The binder, an antibody Fv, covered a surface of the bacterial signal transduction protein TRAP where a helical stretch lies beside a loop and the C-terminal strand. This surface mixes aliphatic and aromatic side chains with several acidic ones. All structures and changes in binding described here were computed, and none was measured at the bench.

Target sequence: MIIINAKLKVKEENRDEYLELMRKLVESSSQEPGNTFYHHYEDVKERNTFVVVENYKDEEAVQAHNHSDHFRAFSENVGKYISEEPVIDVAETK

Starting design: VH: QVQLVQSGAEVKKPGASVKVSCKAFGYISTYLPIHWVRQAPGQGLEWVGWIIRFFGTTNYAQKFQGRVTMTRDTSISTAYMELSRLRSDDTAVYYCAREHIILFRLDIWGQGTMVTVSS VL: DIQMTQSPSSVSASVGDRVTIACRASESISLSLNWYQQRPGKAPQLLIYAASILHSGVPSRFSGSGSGTDFTLTINSLQPEDFATYYCQQSYSQRWTFGGGTKLEIK

Structure prediction before any mutation:
């Protein structure tokens, strides 16, 4: 199993547009055959600080996500909403 | 402060192989592709391919299939590109670059490695 | 593979001028077009991604536009440090390709 945590910080003026973009990404990503978990959370102490927690069966599933139309649309649009570079951590279980 | 530092210049004869290294300093996720791009003297940029250090998975430009091999050593945060059966038109500066954290563009580049192929 | 054609191959301009550089893809690449700046003797640097979005730290005198097959890079009020070669590059396909470059010379 591949686990990915993607941390994002968003400008307050862009919050609503970001959340709409992220809602579409979560909906499409959770329907991927190789995805086993895809949820978006906000930090309880720090407004507009978010994490996406993603679980995948294997590398093939991760690559399918990264090359998907819905991830490309996200990647093309999210840059104007975020306040700093995202942080991604990846791990493999078993 | 993240950066990519490449191995030094190389001079090779036709038919030989060359292996260029690209070491990551600072935090660069091994999940991100490391790309290789070359530039012949006075010419434009040419994409060679990429490797994902975390998985070891590679993707090569059609032109280099069968001659290029990309590898990594995650214990020293290093990616490698090896080009075999060298010919004079392989003379170029070879750059490594990381794909951005949200993919689809190259935001951090190594300094380049000059490879000269001459008889 | 997707062919990327840049024009002009070179341009001479004065400080303060407006310069426009064109890039054409052989098939639609949607918005998946990047621009890089390469100063003499240096590695390329990301300038614009997704056709029109400025990379962090890039001056606002740079702008990009286009979608599908036709794209432009515009430099407003050219500065001496903008003397460089500019490359477009598509990231739409799994095999990336660069344009041939446009060399900008300052008179």

Numbering runs sequentially along each chain rather than by an antibody scheme. Binder residues are marked heavy or light, and unmarked residues belong to the target.

In the starting model, CDR-H3 reached from the target's helical residues F71, R72 and S75 across to E85, P86 and I88. CDR-H1 and CDR-H2 lay along the strand from I88 to E92, while the light chain met H67, R72 and E76. Each variant was built on the running best and compared with it.

## Heavy F54K

Heavy F54K, in CDR-H2, was predicted to strengthen binding and became the running best. The phenylalanine had rested against V90, A91 and E92, whereas the lysine formed a salt bridge with E92. Elsewhere, the light chain gained contacts with K80 and R72, and heavy Y31 lost its hold on I4, V62 and N66. A side chain with a polar end may suit the neighborhood of E92 better than a plain hydrocarbon ring.

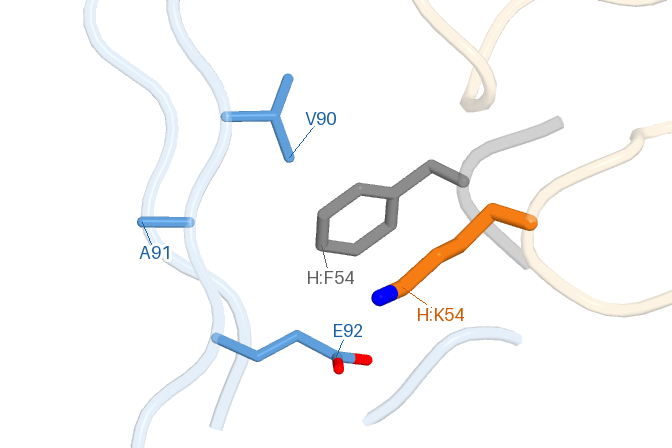
Heavy F54K beside target V90, A91 and E92, with the old side chain in gray, the new one in orange and the target's residues in blue. In every panel, a dashed line is a polar contact in that particular model; a bond that most other predictions lack is treated as absent in the text.

## Heavy K54F/F104G

Heavy K54F/F104G came out far behind in the prediction and was dropped. The restored heavy F54 returned to V90, A91 and E92 at the expense of the salt bridge. In CDR-H3, heavy F104 had leaned on F71, R72 and S75, but glycine made no lasting contact. Its neighbors changed too: heavy L103 left N66 and F71 for S75, and heavy R105 lost its hydrogen bond to S75. Removing a large side chain probably loosened the loop, adding to the cost of undoing the earlier replacement.

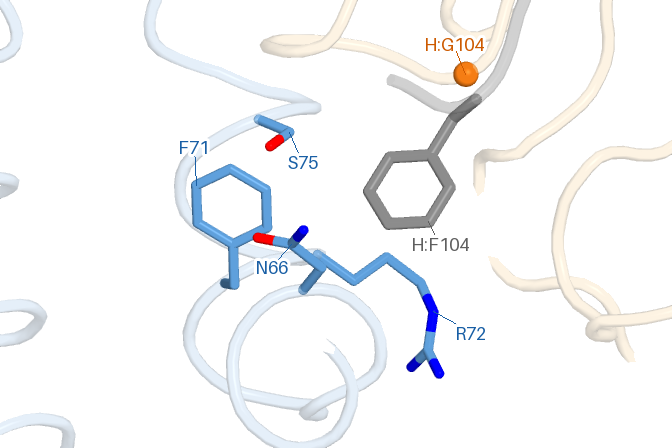
Heavy F104G with target N66, F71, R72 and S75.

## Heavy F104R

Heavy F104R was computed to be favorable and was carried forward. The arginine gave up the ring's contact with F71, stayed against R72 and S75, and donated a hydrogen bond to the backbone of N66. The binder also shifted, so that heavy Y31 regained V62 and N66 and heavy R98 formed a salt bridge with E85, while some other CDR-H3 contacts lapsed. A long, flexible side chain with a polar tip seems to fit here despite the like charge of R72, although the shift makes the cause hard to place.

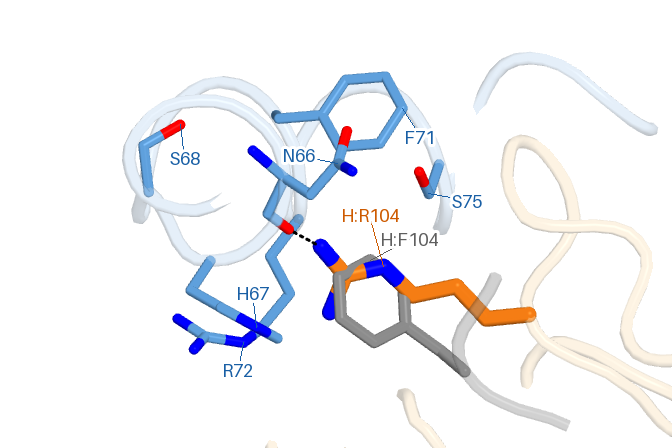
Heavy F104R among target N66, H67, F71, R72 and S75.

## Light A50L

Light A50L, in CDR-L2, was predicted to weaken binding greatly and was not kept. The alanine had sat directly against E76. With leucine, the binder could not be placed reliably on the target, so there were no new contacts to compare. The likeliest reading is that the space against the helix admits a methyl group but not a bulky branched side chain.

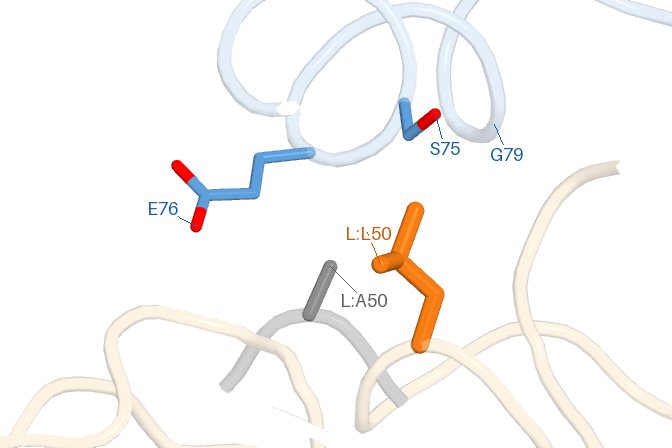
Light A50L facing target S75, E76 and G79.

## Light Y92F

Light Y92F, in CDR-L3, left predicted binding about the same, and the running best stood. Either ring lay against R72, which suggests that the tyrosine hydroxyl contributed little. Heavy R104 lost its own contact with R72 at no evident cost.

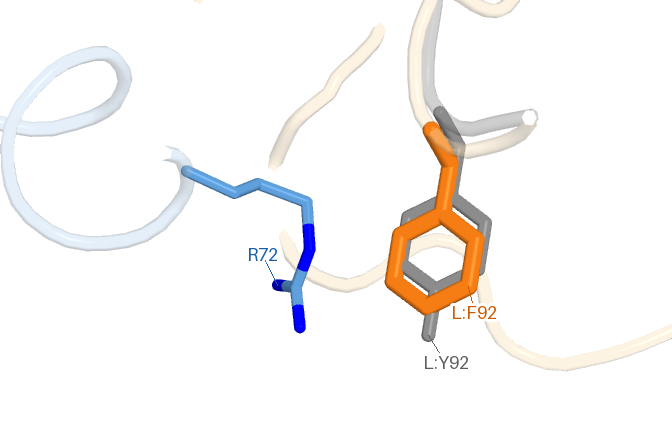
Light Y92F next to target R72.

## Light R95N

Light R95N was computed to be neutral and was set aside. Neither arginine nor asparagine at this CDR-L3 position touched the target consistently, which probably explains why removing the charge mattered so little.

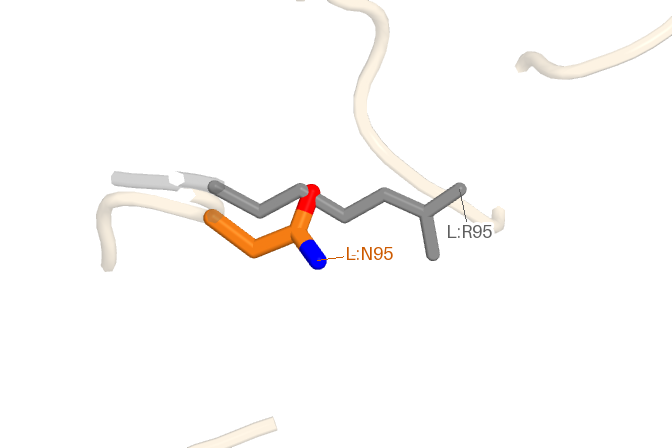
Light R95N, with no target residue near enough to be drawn.

## Light I29L

With light I29L, in CDR-L1, the prediction came out level, and isoleucine stayed. Both isomers only grazed E76, so moving the branch point of the side chain changed little at the interface.

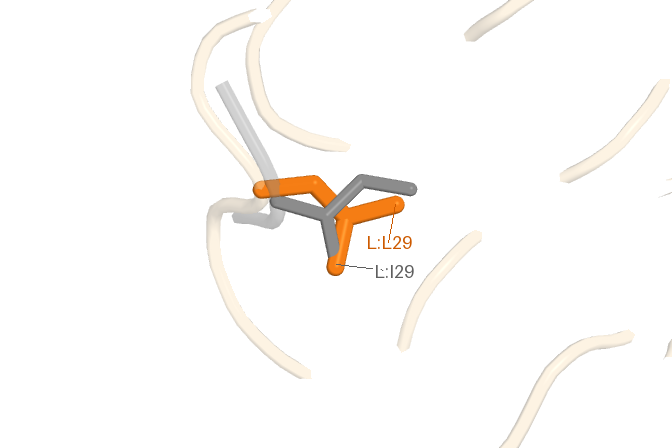
Light I29L, with no target residue within drawing range.

## Heavy Y27I/light I29R

The pair heavy Y27I/light I29R made no clear difference to predicted binding and was not adopted. Heavy Y27, in CDR-H1, had made a hydrogen bond to D89, while isoleucine found no steady partner. Light R29 only brushed E76, as the isoleucine before it had, so the opposite charges did not form a salt bridge. Heavy R104 also slipped off R72.

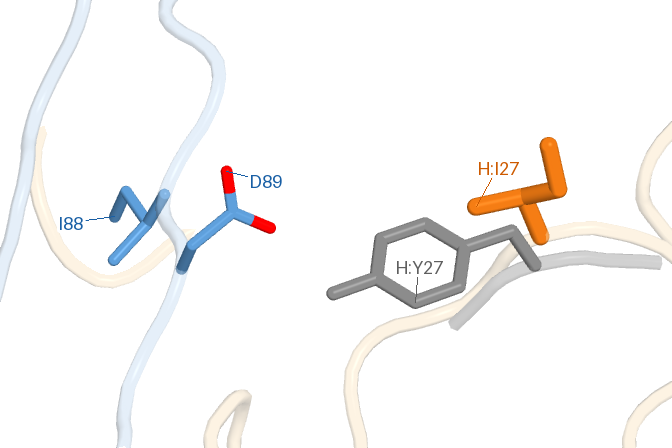
Heavy Y27I near target I88 and D89.

## Heavy Y27I

On its own, heavy Y27I also came out even in the prediction, and tyrosine was retained. The hydrogen bond to D89 disappeared again, with no other change in contacts. This bond appears dispensable, perhaps because water can satisfy the carboxylate about as well. The result also suggests that the preceding pair had not concealed a loss offset by a gain.

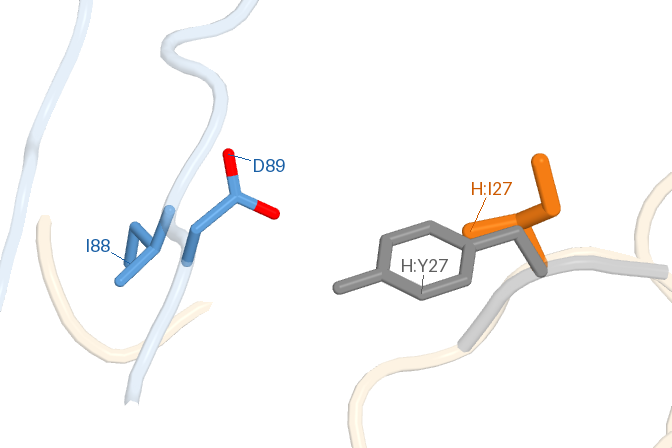
Heavy Y27I shown with target I88 and D89.

## Heavy K54Q

Heavy K54Q was predicted neither to strengthen nor to weaken binding, so lysine stayed. In the running best, the lysine by now simply lay against E92 without a salt bridge. Glutamine formed a hydrogen bond to the same residue, and heavy R104 lost its contact with R72. A positive charge therefore seems unnecessary at heavy position 54, where a neutral polar end served equally well.

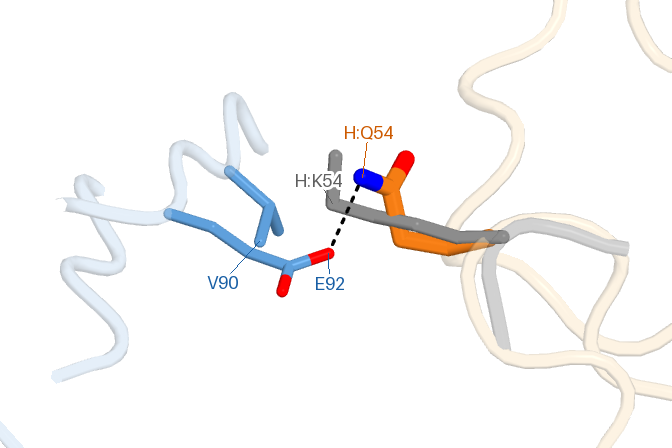
Heavy K54Q beside target V90 and E92.

## Heavy L32D/light Y92F

Heavy L32D/light Y92F came out ahead in the prediction, and both replacements entered the running best. At heavy position 32, in CDR-H1, leucine and aspartate each made only marginal contact with I88, and light F92 lay against R72 as the tyrosine had. Heavy Y27 gained a hydrogen bond to the backbone of I88, while heavy R104 lost contact with R72.

Light Y92F alone had been neutral on the same background, which points to heavy L32D, either by itself or in combination. The aspartate's own contacts do not explain the gain. It may have altered how CDR-H1 settled against the strand.

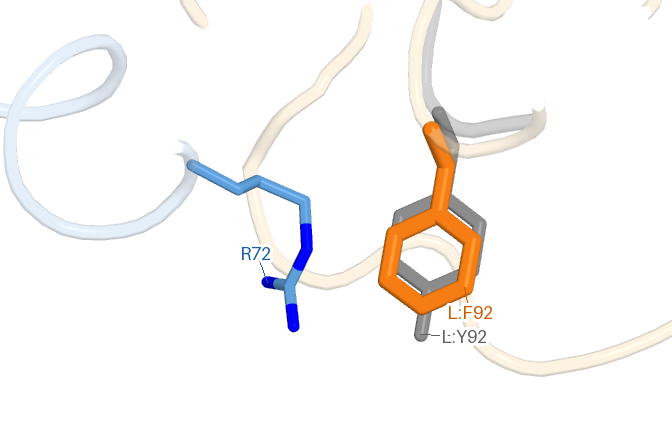
Light Y92F against target R72.

## Heavy R104K/light F92L

Predicted binding held steady with heavy R104K/light F92L, and neither replacement was kept. The lysine lacked arginine's hydrogen bond to the N66 backbone, but it stayed on S75 and reached F71. Leucine took over the ring's contact with R72, and heavy I102 picked up F74. The bond to N66 thus appears optional, and what arginine and lysine share, length and a charged tip, may matter more.

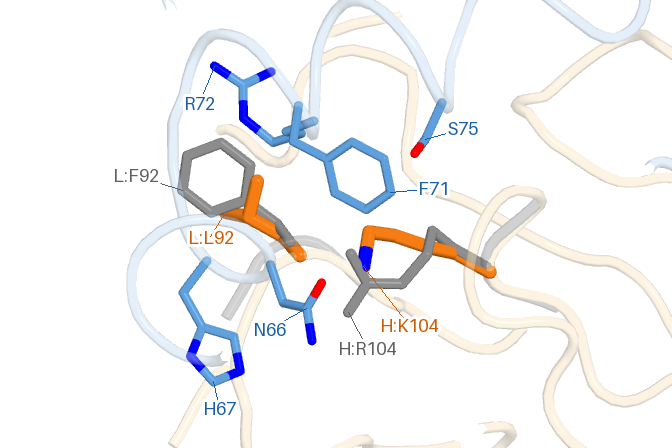
Heavy R104K and light F92L with target N66, H67, F71, R72 and S75.

## Light I53T

Light I53T, in CDR-L2, was computed to be neither favorable nor unfavorable and was left out. Isoleucine had covered G79 and K80 at the end of the helix, and the smaller threonine scarcely reached them. That packing apparently added little.

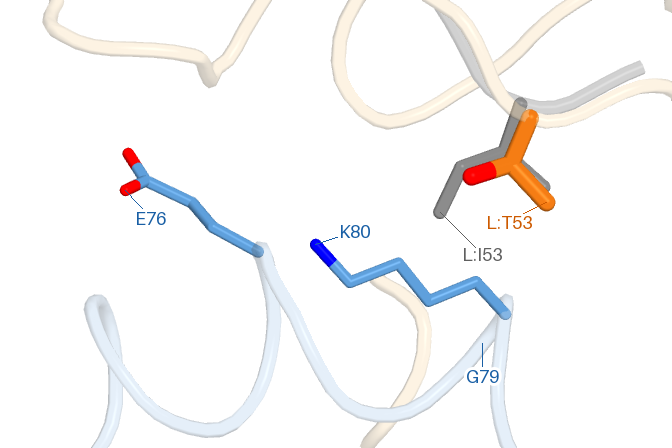
Light I53T near target E76, G79 and K80.

## Heavy H100L

Heavy H100L, in CDR-H3, was computed to be strongly unfavorable, and histidine remained. The histidine had nestled against E85 and P86 and formed a hydrogen bond to the backbone of P86. Leucine, whose side chain cannot make such a bond, hardly met either residue. The salt bridge from heavy R98 to E85 and the contact of heavy K54 with V90 were lost as well. The polar ring probably anchored CDR-H3 on this target loop and helped hold other contacts in place.

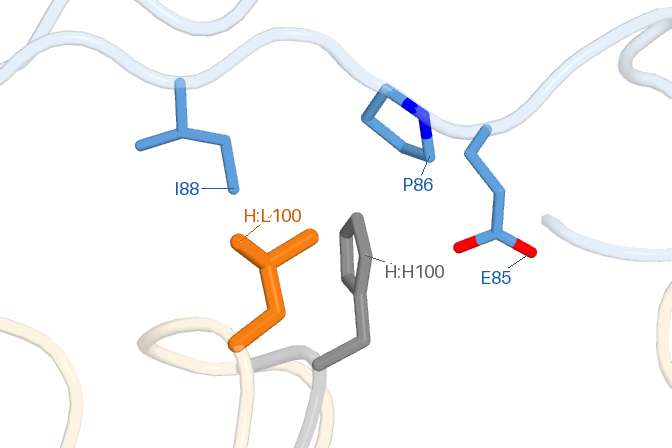
Heavy H100L with target E85, P86 and I88.

## Heavy K54Y/light F92S

Heavy K54Y/light F92S tied with the running best in the prediction and did not replace it. The lysine had by this stage rested on V90, whereas tyrosine spread over V90, A91 and E92 and made a hydrogen bond to the E92 backbone. Serine at light position 92 gave up most of the contact with R72. The two effects may have cancelled, or both positions may be tolerant. Tyrosine, like lysine and glutamine, has a polar end that phenylalanine lacks.

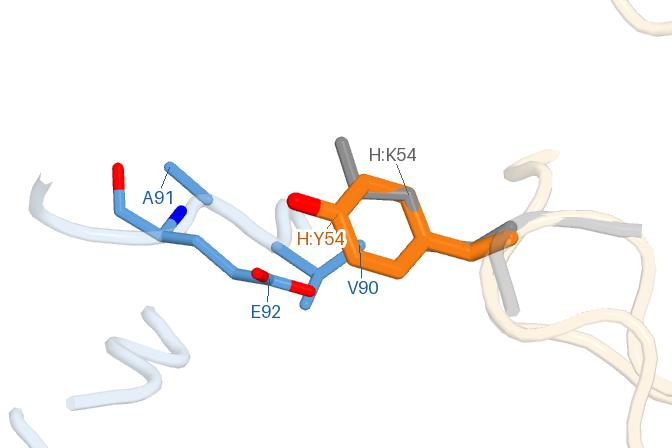
Heavy K54Y along target V90, A91 and E92.

## Heavy I102Y/light L31N

Heavy I102Y/light L31N produced no appreciable change in computed binding and was not carried forward. Heavy I102, in CDR-H3, had touched P86 and I88. Tyrosine kept those contacts and the backbone hydrogen bond to S75, extended to A6, L8, F71 and F74, and formed a hydrogen bond with E54. In CDR-L1, light N31 preserved leucine's packing and backbone bond with E76. Heavy K54 and heavy H100 also gained contacts along the strand. The richer interface does not explain the flat outcome, though the cost of burying polar groups could have offset it.

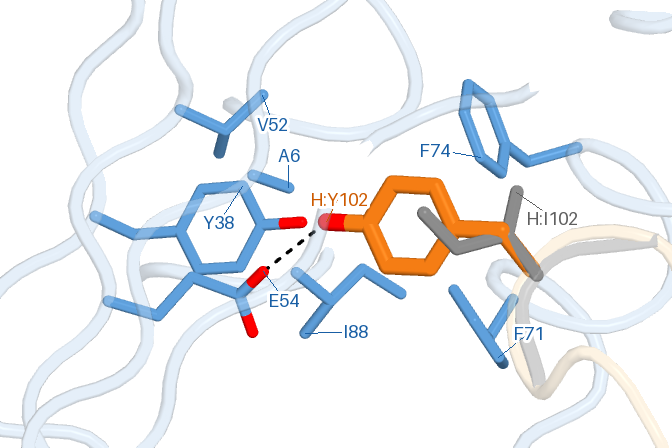
Heavy I102Y among target A6, E54, F71, F74 and I88.

## Heavy W50F

The prediction was essentially unmoved by heavy W50F, in CDR-H2, and tryptophan stayed. It had only skimmed Q63 and H67, and the smaller ring had no persistent contact, so there was probably little to lose.

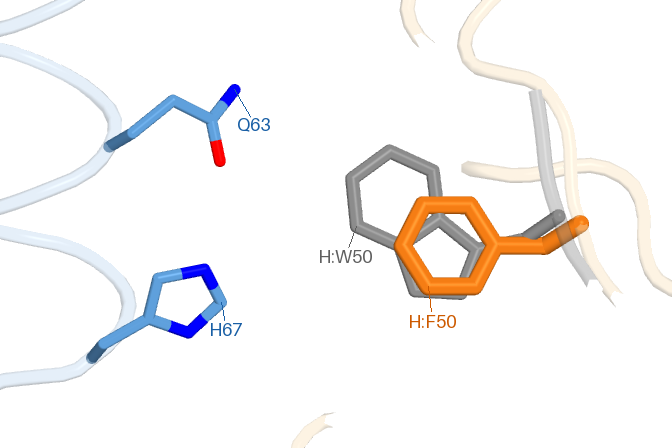
Heavy W50F near target Q63 and H67.

## Heavy T57H

Heavy T57H, also in CDR-H2, came out on a par with the running best in the prediction and was not taken up. Threonine had both touched E59 and formed a hydrogen bond with it. Histidine still touched E59, but also reached Q63 and made its hydrogen bond there, apparently an even exchange.

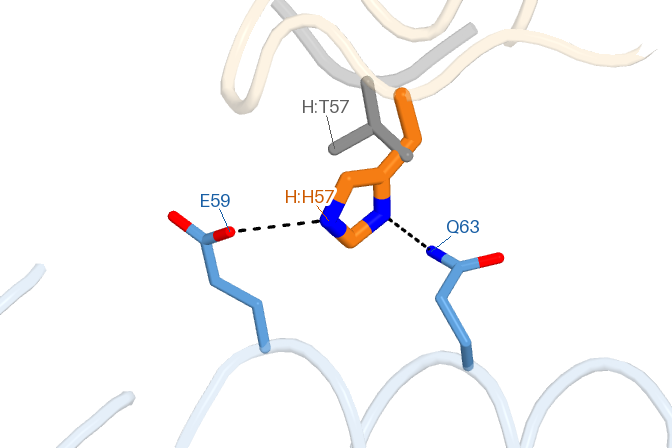
Heavy T57H beside target E59 and Q63.

## The resulting design

The best design overall carried heavy L32D/F54K/F104R and light Y92F. It came out far ahead of the starting design in the prediction, and its interface was modelled with confidence.

Final design: VH: QVQLVQSGAEVKKPGASVKVSCKAFGYISTYDPIHWVRQAPGQGLEWVGWIIRKFGTTNYAQKFQGRVTMTRDTSISTAYMELSRLRSDDTAVYYCAREHIILRRLDIWGQGTMVTVSS VL: DIQMTQSPSSVSASVGDRVTIACRASESISLSLNWYQQRPGKAPQLLIYAASILHSGVPSRFSGSGSGTDFTLTINSLQPEDFATYYCQQSFSQRWTFGGGTKLEIK

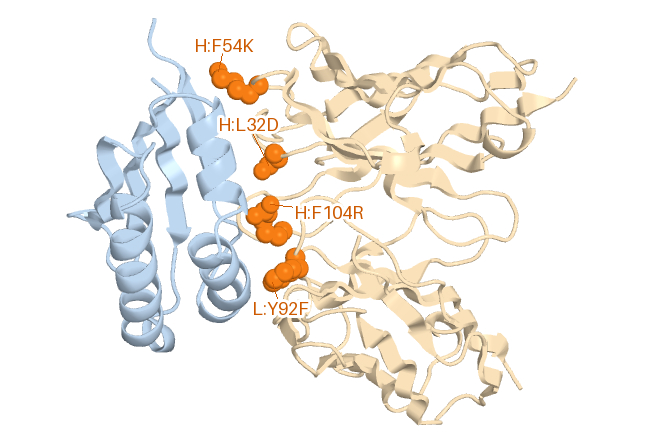
The whole final complex, with the target in pale blue, the binder in pale orange and the side chains that differ from the start as orange spheres.

## What the target wants from a binder

The predictions favored a CDR-H3 that gripped both the target's helix and its E85–P86 loop. On the loop side, that meant a histidine at heavy 100 bonded to the P86 backbone, with heavy R98 and heavy R105 pairing with E85. On the helix side, it meant a long, positively charged residue at heavy 104, either arginine or, in a paired variant, lysine. Light 50 fared better as a small alanine against E76, a residue that CDR-L1 also held through hydrogen bonds.

Along the strand, the predictions favored a polar-ended side chain at heavy 54, near V90 and E92, whether charged or not. Aspartate at heavy 32 was favored alongside light F92, probably indirectly. Heavy Y31 and heavy F55 covered the hydrophobic patch around I2, I4 and V90, but were never varied.

The predictions argued against bulk at light 50, an aliphatic replacement at heavy 100 and, probably, glycine at heavy 104. Heavy 27, 50, 57 and 102 and light 29, 31, 53, 92 and 95 tolerated the replacements tried, and added contacts alone were no guarantee of stronger predicted binding.